# Tuning a helical minibinder against a bacterial anti-sigma factor antagonist

The binder covered a mostly helical face of its target, a bacterial anti-sigma factor antagonist. Leucine, valine, isoleucine and phenylalanine side chains made a greasy patch there, bordered by serines and charged residues. The binder, a 66-residue miniprotein, laid two helices and their connecting loop across it.

Target sequence: MELNTNLENDVLIIEIIGHLDTVTAPVYEKKMLELMADNQLFAADCSQLDYVSSSGLRVLLMTLKTITNKGGKFILYGLQEPVLEVFKICRFDNLFSIVADKEAALQQIND

Starting binder: NPEEEEDDWEERLFAELRPYVIQLFAYLNPDDEGIDAEEVEFIERVLDFIMEKIQEYRRRRRKRNQ

Every structure and outcome here came from computation, and no affinity was measured. Each design added a few swaps to the baseline, meaning the best binder found up to that point. Swaps always refer to binder residues.

## Design 1: L13V, F14L and I54L

In the binder's first helix, L13 and F14 rested on the target's I89, with F14 also reaching target R91. From the second helix, I54 met target V86 and I89.

For this variant, binding to the target probably deteriorated sharply. It had no reliable modelled placement, so its contacts could not be read. All three swaps kept hydrophobic character but changed size or branching around target I89, suggesting that shape mattered there. The starting binder remained the baseline.

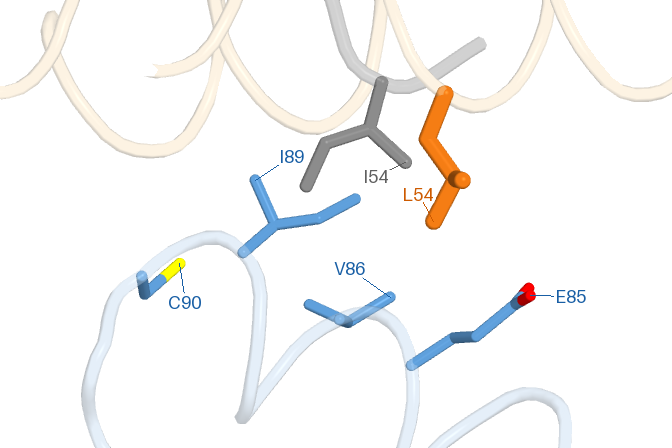
I54L near target E85, V86, I89 and C90, with the old side chain in gray, the new one in orange and target residues in blue. Only one of the repeated predictions is pictured each time, with dashes for its possible hydrogen bonds; the text goes by what most predictions agree on, which may be fewer bonds.

## Design 2: L17I, E44M and L47E

L17, in the first helix, only grazed target I89. In the second helix, E44 hydrogen-bonded to target S55 and formed a salt bridge with target R58, while L47 lay against target S54, L57, R58 and L61.

This variant was predicted to lose much of its affinity, and its position on the target was uncertain. A likely reason was the reversed chemistry: methionine could not pair with arginine's charge, and glutamate brought a charge into a largely oily site.

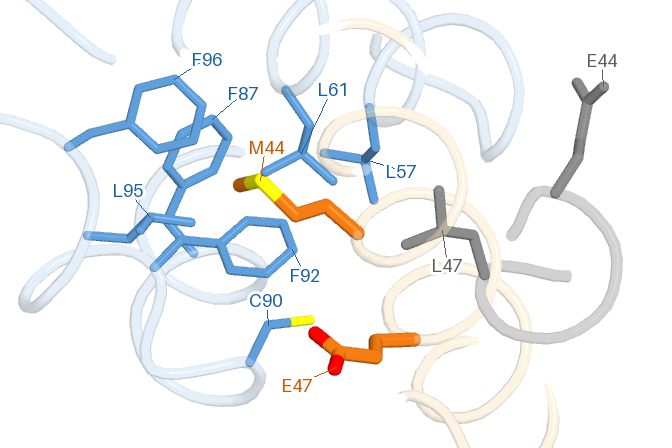
E44M and L47E, overlaid on the earlier pose, with target residues including L57, L61 and F92.

## Design 3: L17F and E44R

These swaps enlarged L17, at the fringe of target I89, and reversed the charge of E44, the partner of target S55 and R58.

With both in place, the binder fell far short of the baseline in the predictions, and no trustworthy complex emerged. An arginine facing target R58 would be expected to turn attraction into repulsion, though the phenylalanine may have contributed too.

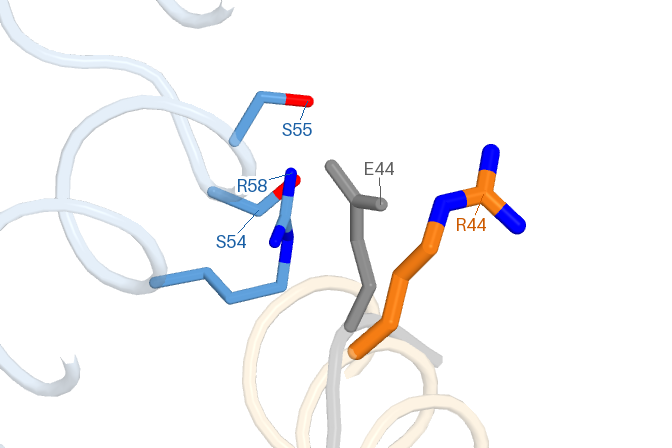
E44R beside target S54, S55 and R58.

## Design 4: F14Y and L28F

F14 touched target I89 and R91. L28, at the end of the first helix, touched only target L61.

By the model's reckoning, this variant was a far stronger binder than the baseline. Y14 kept target R91 but left I89, while F28 spread across target L61, M62 and K65. The broad ring plausibly covered more nonpolar surface, including the hydrocarbon stem of the lysine, although neither swap was tested alone. Both were carried forward in the new baseline.

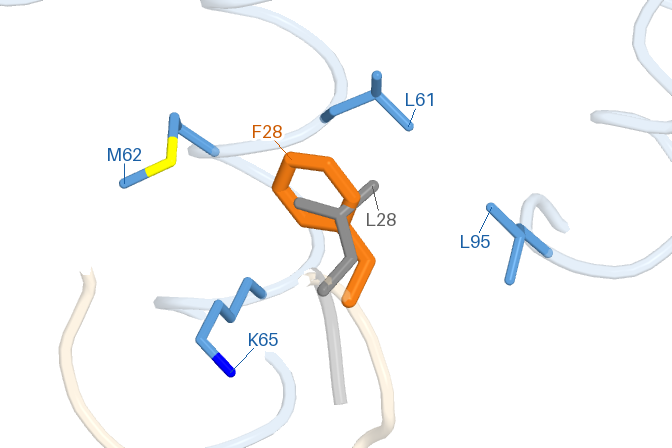
L28F among target L61, M62, K65 and L95.

## Design 5: L17A, R58H and R61K

L17 made only glancing contact with target I89. Late in the second helix, the binder's R58 and R61 both formed salt bridges with target E85, and binder R58 also hydrogen-bonded to the backbone of target P82.

Relative to the baseline, these swaps greatly weakened the predicted association and left no dependable pose. Histidine is shorter than arginine and mostly neutral, and lysine offers fewer hydrogen-bond donors, so the hold on target E85 may have loosened.

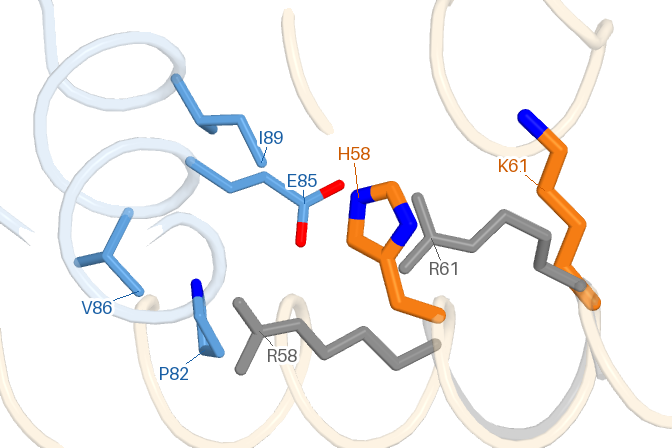
R58H and R61K, overlaid on the earlier pose, near target P82, E85, V86 and I89.

## Design 6: E10R, D31S and E38S

E10, early in the first helix, brushed target I89. Neither D31 in the loop nor E38 in the second helix had a lasting target contact.

For this variant, binding probably improved. S31 hydrogen-bonded to target K65 and made a backbone hydrogen bond with target N69. R10 lightly touched target E85, and S38 stayed clear of the target. The new loop bonds offered the most visible explanation, but removing three acidic side chains from a very acidic binder may also have helped. All three swaps joined the baseline.

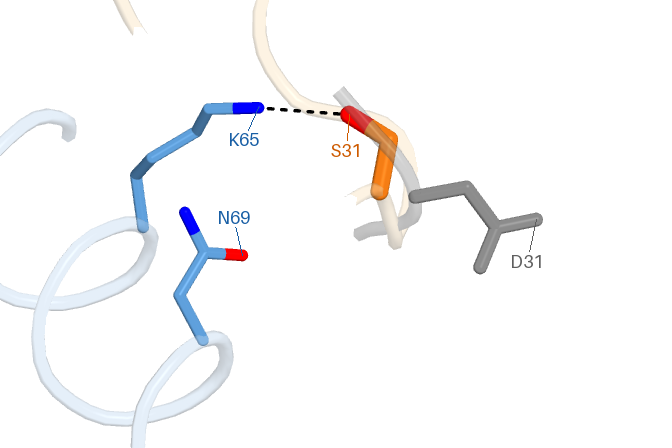
D31S beside target K65 and N69.

## Design 7: F28D and R58D

F28 covered target L61, M62 and K65, while the binder's R58 held target E85 and the backbone of P82.

The double-aspartate variant was predicted to suffer a large loss of affinity, with no credible docked arrangement. Either swap could have been responsible: one replaced a packing ring with a small charged group, and the other set a negative charge near target E85.

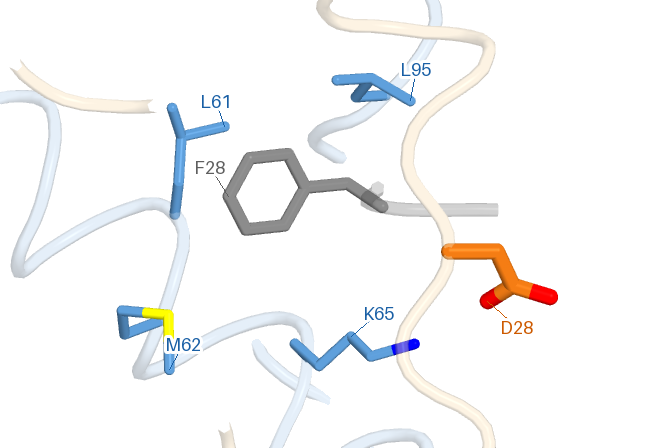
F28D, overlaid on the earlier pose, with target L61, M62, K65 and L95.

## Design 8: L13Y, E44Y and Q55L

L13 sat on target I89, and E44 bonded to target S55 and R58. Q55, in the second helix, had no regular partner on the target.

With these swaps in place, the modelled binder badly underperformed the baseline and could not be placed with confidence. Tyrosine at 44 gave up the negative charge, as methionine and arginine had, and a ring at 13 may have crowded target I89.

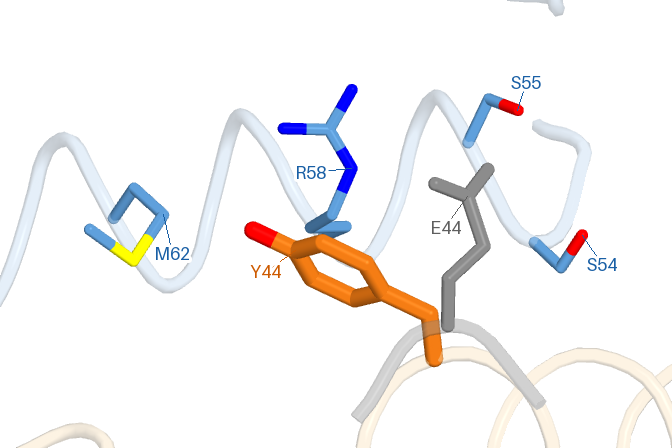
E44Y, overlaid on the earlier pose, with target S54, S55, R58 and M62.

## Design 9: R10L, F28K and Y57F

R10 and the second helix's Y57 each skimmed target E85. F28 lay on target L61, M62 and K65.

By the model's reckoning, this was a much weaker binder than the baseline. L10 settled on target I89, and F57 brushed target E85 and I89. However, K28 held no steady contact, and the binder's I35 lost target K65. Lysine probably suited neither the nonpolar patch nor the like charge of target K65.

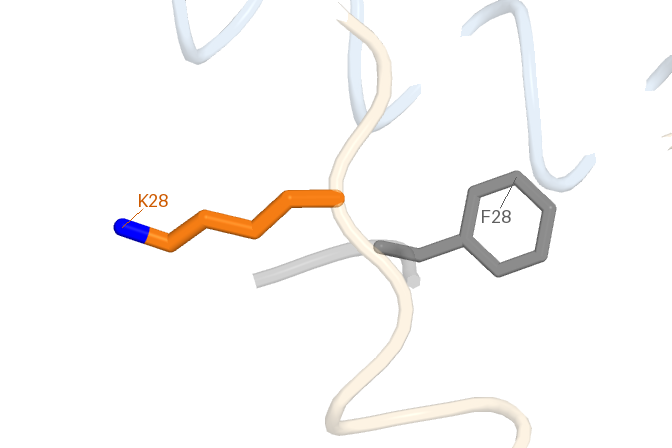
F28K, with the old binder overlaid on the new pose and no target residue near enough to be drawn.

## Design 10: E33G and M51L

E33, in the loop, made a backbone hydrogen bond with target K65. M51, in the second helix, nestled against target S54, L57 and V86.

Relative to the baseline, the pair weakened the predicted association. Yet G33 kept the backbone bond, and L51 kept methionine's partners while adding target S53. Binder R10 even gained a salt bridge with target E85. The contacts did not explain the decline, though glycine may have made the loop more flexible.

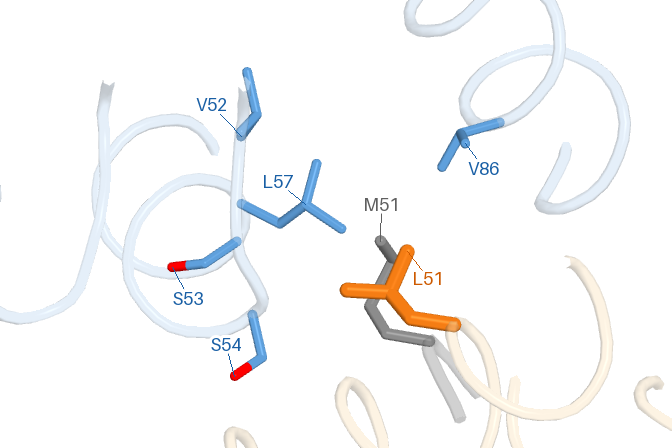
M51L among target V52, S53, S54, L57 and V86.

## Design 11: F28H, I35L and Q55E

F28 and the loop residue I35 shared target M62 and K65, with F28 also covering target L61. Q55 made no steady contact.

For this variant, binding probably deteriorated a great deal. H28 moved to target L64, K65 and L95, leaving L61 and M62. L35 retained only target M62, and E55 found no partner. Histidine's smaller, more polar ring may have been a poor substitute, and a new salt bridge from binder R10 to target E85 evidently did not compensate.

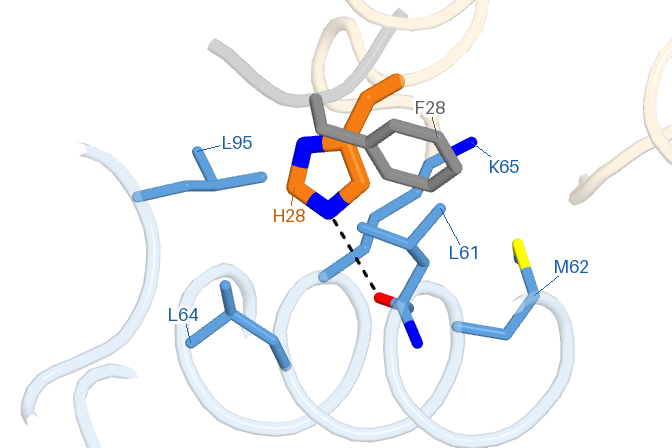
F28H with target L61, M62, L64, K65 and L95.

## Design 12: L13I, F28W and E44D

L13 touched target I89, F28 spanned target L61, M62 and K65, and E44 engaged target S55 and R58.

This variant lost considerable predicted affinity. I13 still met target I89, but W28 shifted to target L64, K65 and L95, and binder Y27 lost its backbone bond to K65. D44 kept the salt bridge but no longer reached target S55. Binder E6 also came near the like-charged target E85. Tryptophan may have been too large and aspartate too short to preserve the fit.

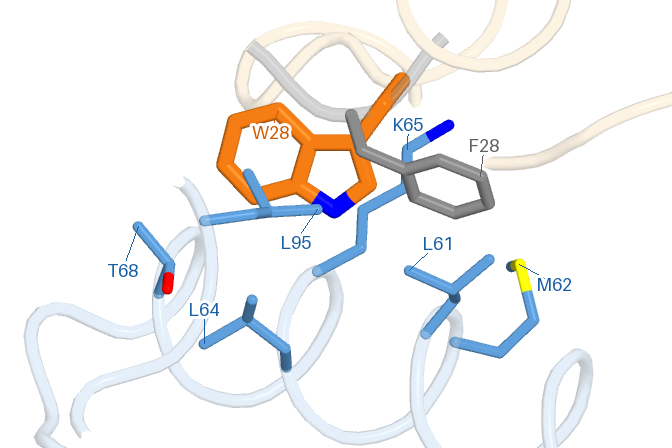
F28W with target L61, M62, L64, K65, T68 and L95.

## Design 13: Q23I and V40T

Q23, in the first helix, had no persistent target contact. V40, in the second, leaned on target R58.

With these swaps in place, the binder was computed to underperform the baseline. I23 stayed off the target and T40 still leaned on target R58, so the contacts gave no clear cause. Threonine's hydroxyl may have suited the arginine's nonpolar stem less well than valine's methyl group.

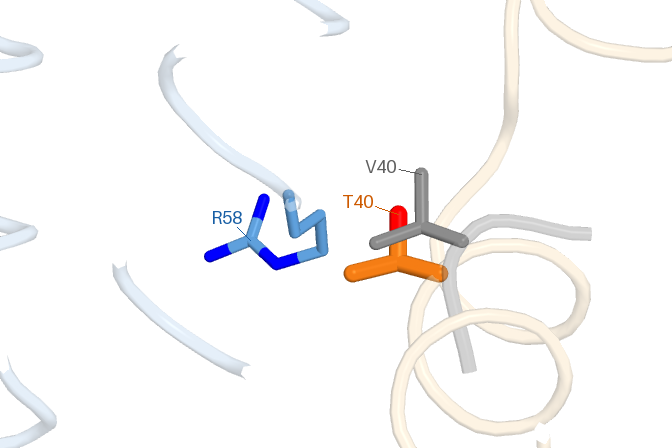
V40T beside target R58.

## Design 14: L47W, M51T and Q55S

L47 and M51, a helical turn apart, shared target S54 and L57. L47 also met target R58 and L61, and M51 met target V86. Q55 had no steady partner.

By the model's reckoning, this variant bound far more weakly than the baseline. W47 hydrogen-bonded to the backbone of target V52 and reached target V86 and F92, while T51 barely met V86 and S55 of the binder made no contact. The pose shifted, and binder F28 lost target M62 and K65. Exchanging bulk between these central positions probably unseated the distant contacts.

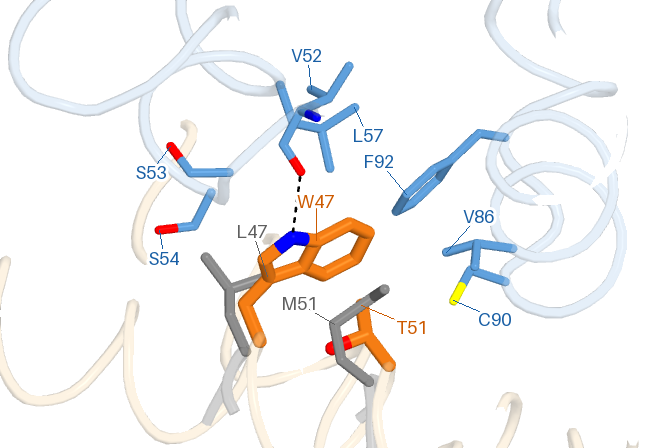
L47W and M51T, with the old binder overlaid on the new pose, near target V52, S54, L57, V86 and F92.

## Design 15: V40T and I43M

V40 rested on target R58, which I43, one turn along the helix, only grazed.

Relative to the baseline, these swaps markedly weakened the predicted association. T40 barely reached target R58. M43 took up contact with target M62, while binder F28 lost M62 and gained target L95. The longer methionine may have displaced the ring, although V40T, common to this design and design 13, could have carried part of the cost.

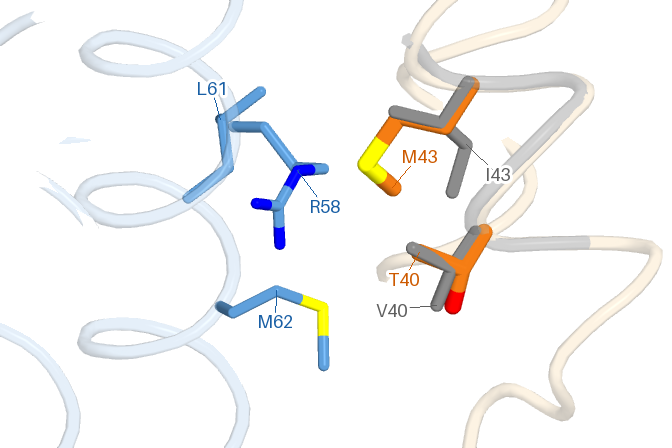
I43M and V40T near target R58, L61 and M62.

## Design 16: L13T and F25M

L13 lay on target I89. F25, also in the first helix, pressed against target R91, F92 and L95.

For this variant, binding probably deteriorated substantially. T13 hardly touched target I89. M25 kept target R91 and L95 but lost F92, which binder L47 now contacted. Both swaps seemed to thin the hydrophobic packing, one by shortening a side chain and the other by removing a ring.

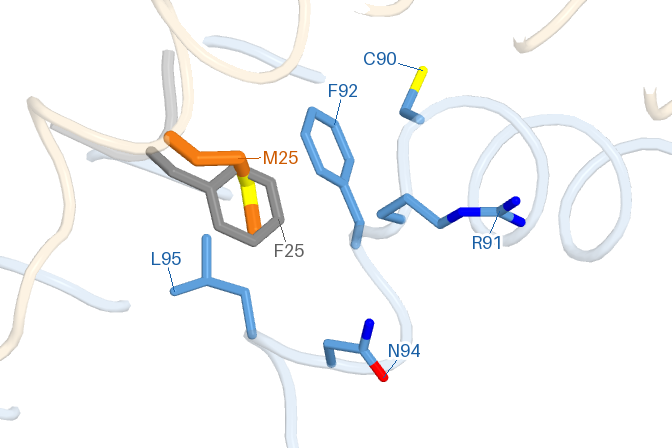
F25M with target C90, R91, F92, N94 and L95.

## Design 17: L13Y, I43Q and M51Q

L13 met target I89, I43 skimmed target R58, and M51 fitted against target S54, L57 and V86.

This variant was predicted to shed much of its affinity, and its placement was unreliable. Glutamine resembles methionine in length, but its amide would have found few hydrogen-bond partners against leucine and valine. The other swaps may have added to the loss.

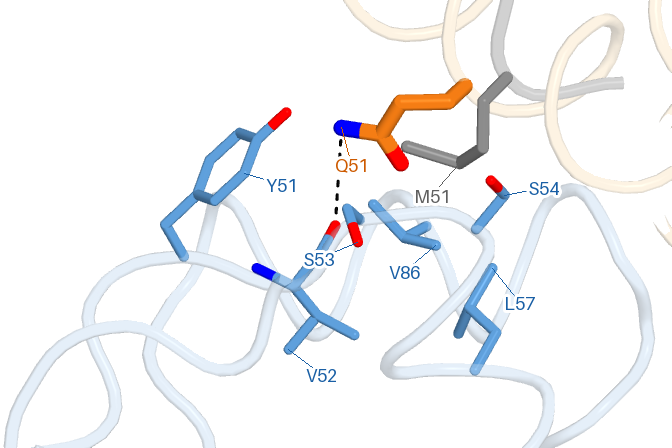
M51Q with target residues including S54, L57 and V86.

## The final binder

Design 6 was the best overall, carrying E10R, F14Y, L28F, D31S and E38S. Its modelled interface was confident, and it was predicted to bind far better than the starting binder.

Final binder: NPEEEEDDWRERLYAELRPYVIQLFAYFNPSDEGIDASEVEFIERVLDFIMEKIQEYRRRRRKRNQ

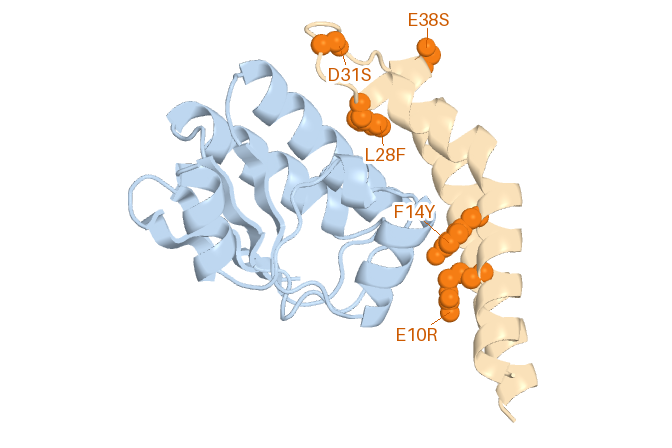
The final complex, with the target in pale blue, the binder in pale orange and side chains that differ from the start as orange spheres.

## What this target wanted from a binder

The predictions favored a closely fitted hydrophobic center. Binder L47 and M51 covered the area around target L57, L13 and I54 met target I89, and V21, L24 and F25 lined the stretch from target C90 to L95. At binder position 28, phenylalanine on target L61, M62 and K65 featured in the best designs, ahead of those with leucine, histidine, tryptophan, lysine or aspartate.

Around that center, the predictions favored matched polar partners: binder E44 for target S55 and R58, binder R58 and R61 for target E85, and a loop with S31 bonding to target K65 and N69. Binder D48, never varied, added a hydrogen bond to target S54.

Because swaps always came in groups, these preferences remained inferences. The predictions argued against putting charged or polar groups on the greasy patch, facing like charges, removing or shortening the glutamate at 44, and adding bulk that gained a local contact while disturbing the rest of the interface.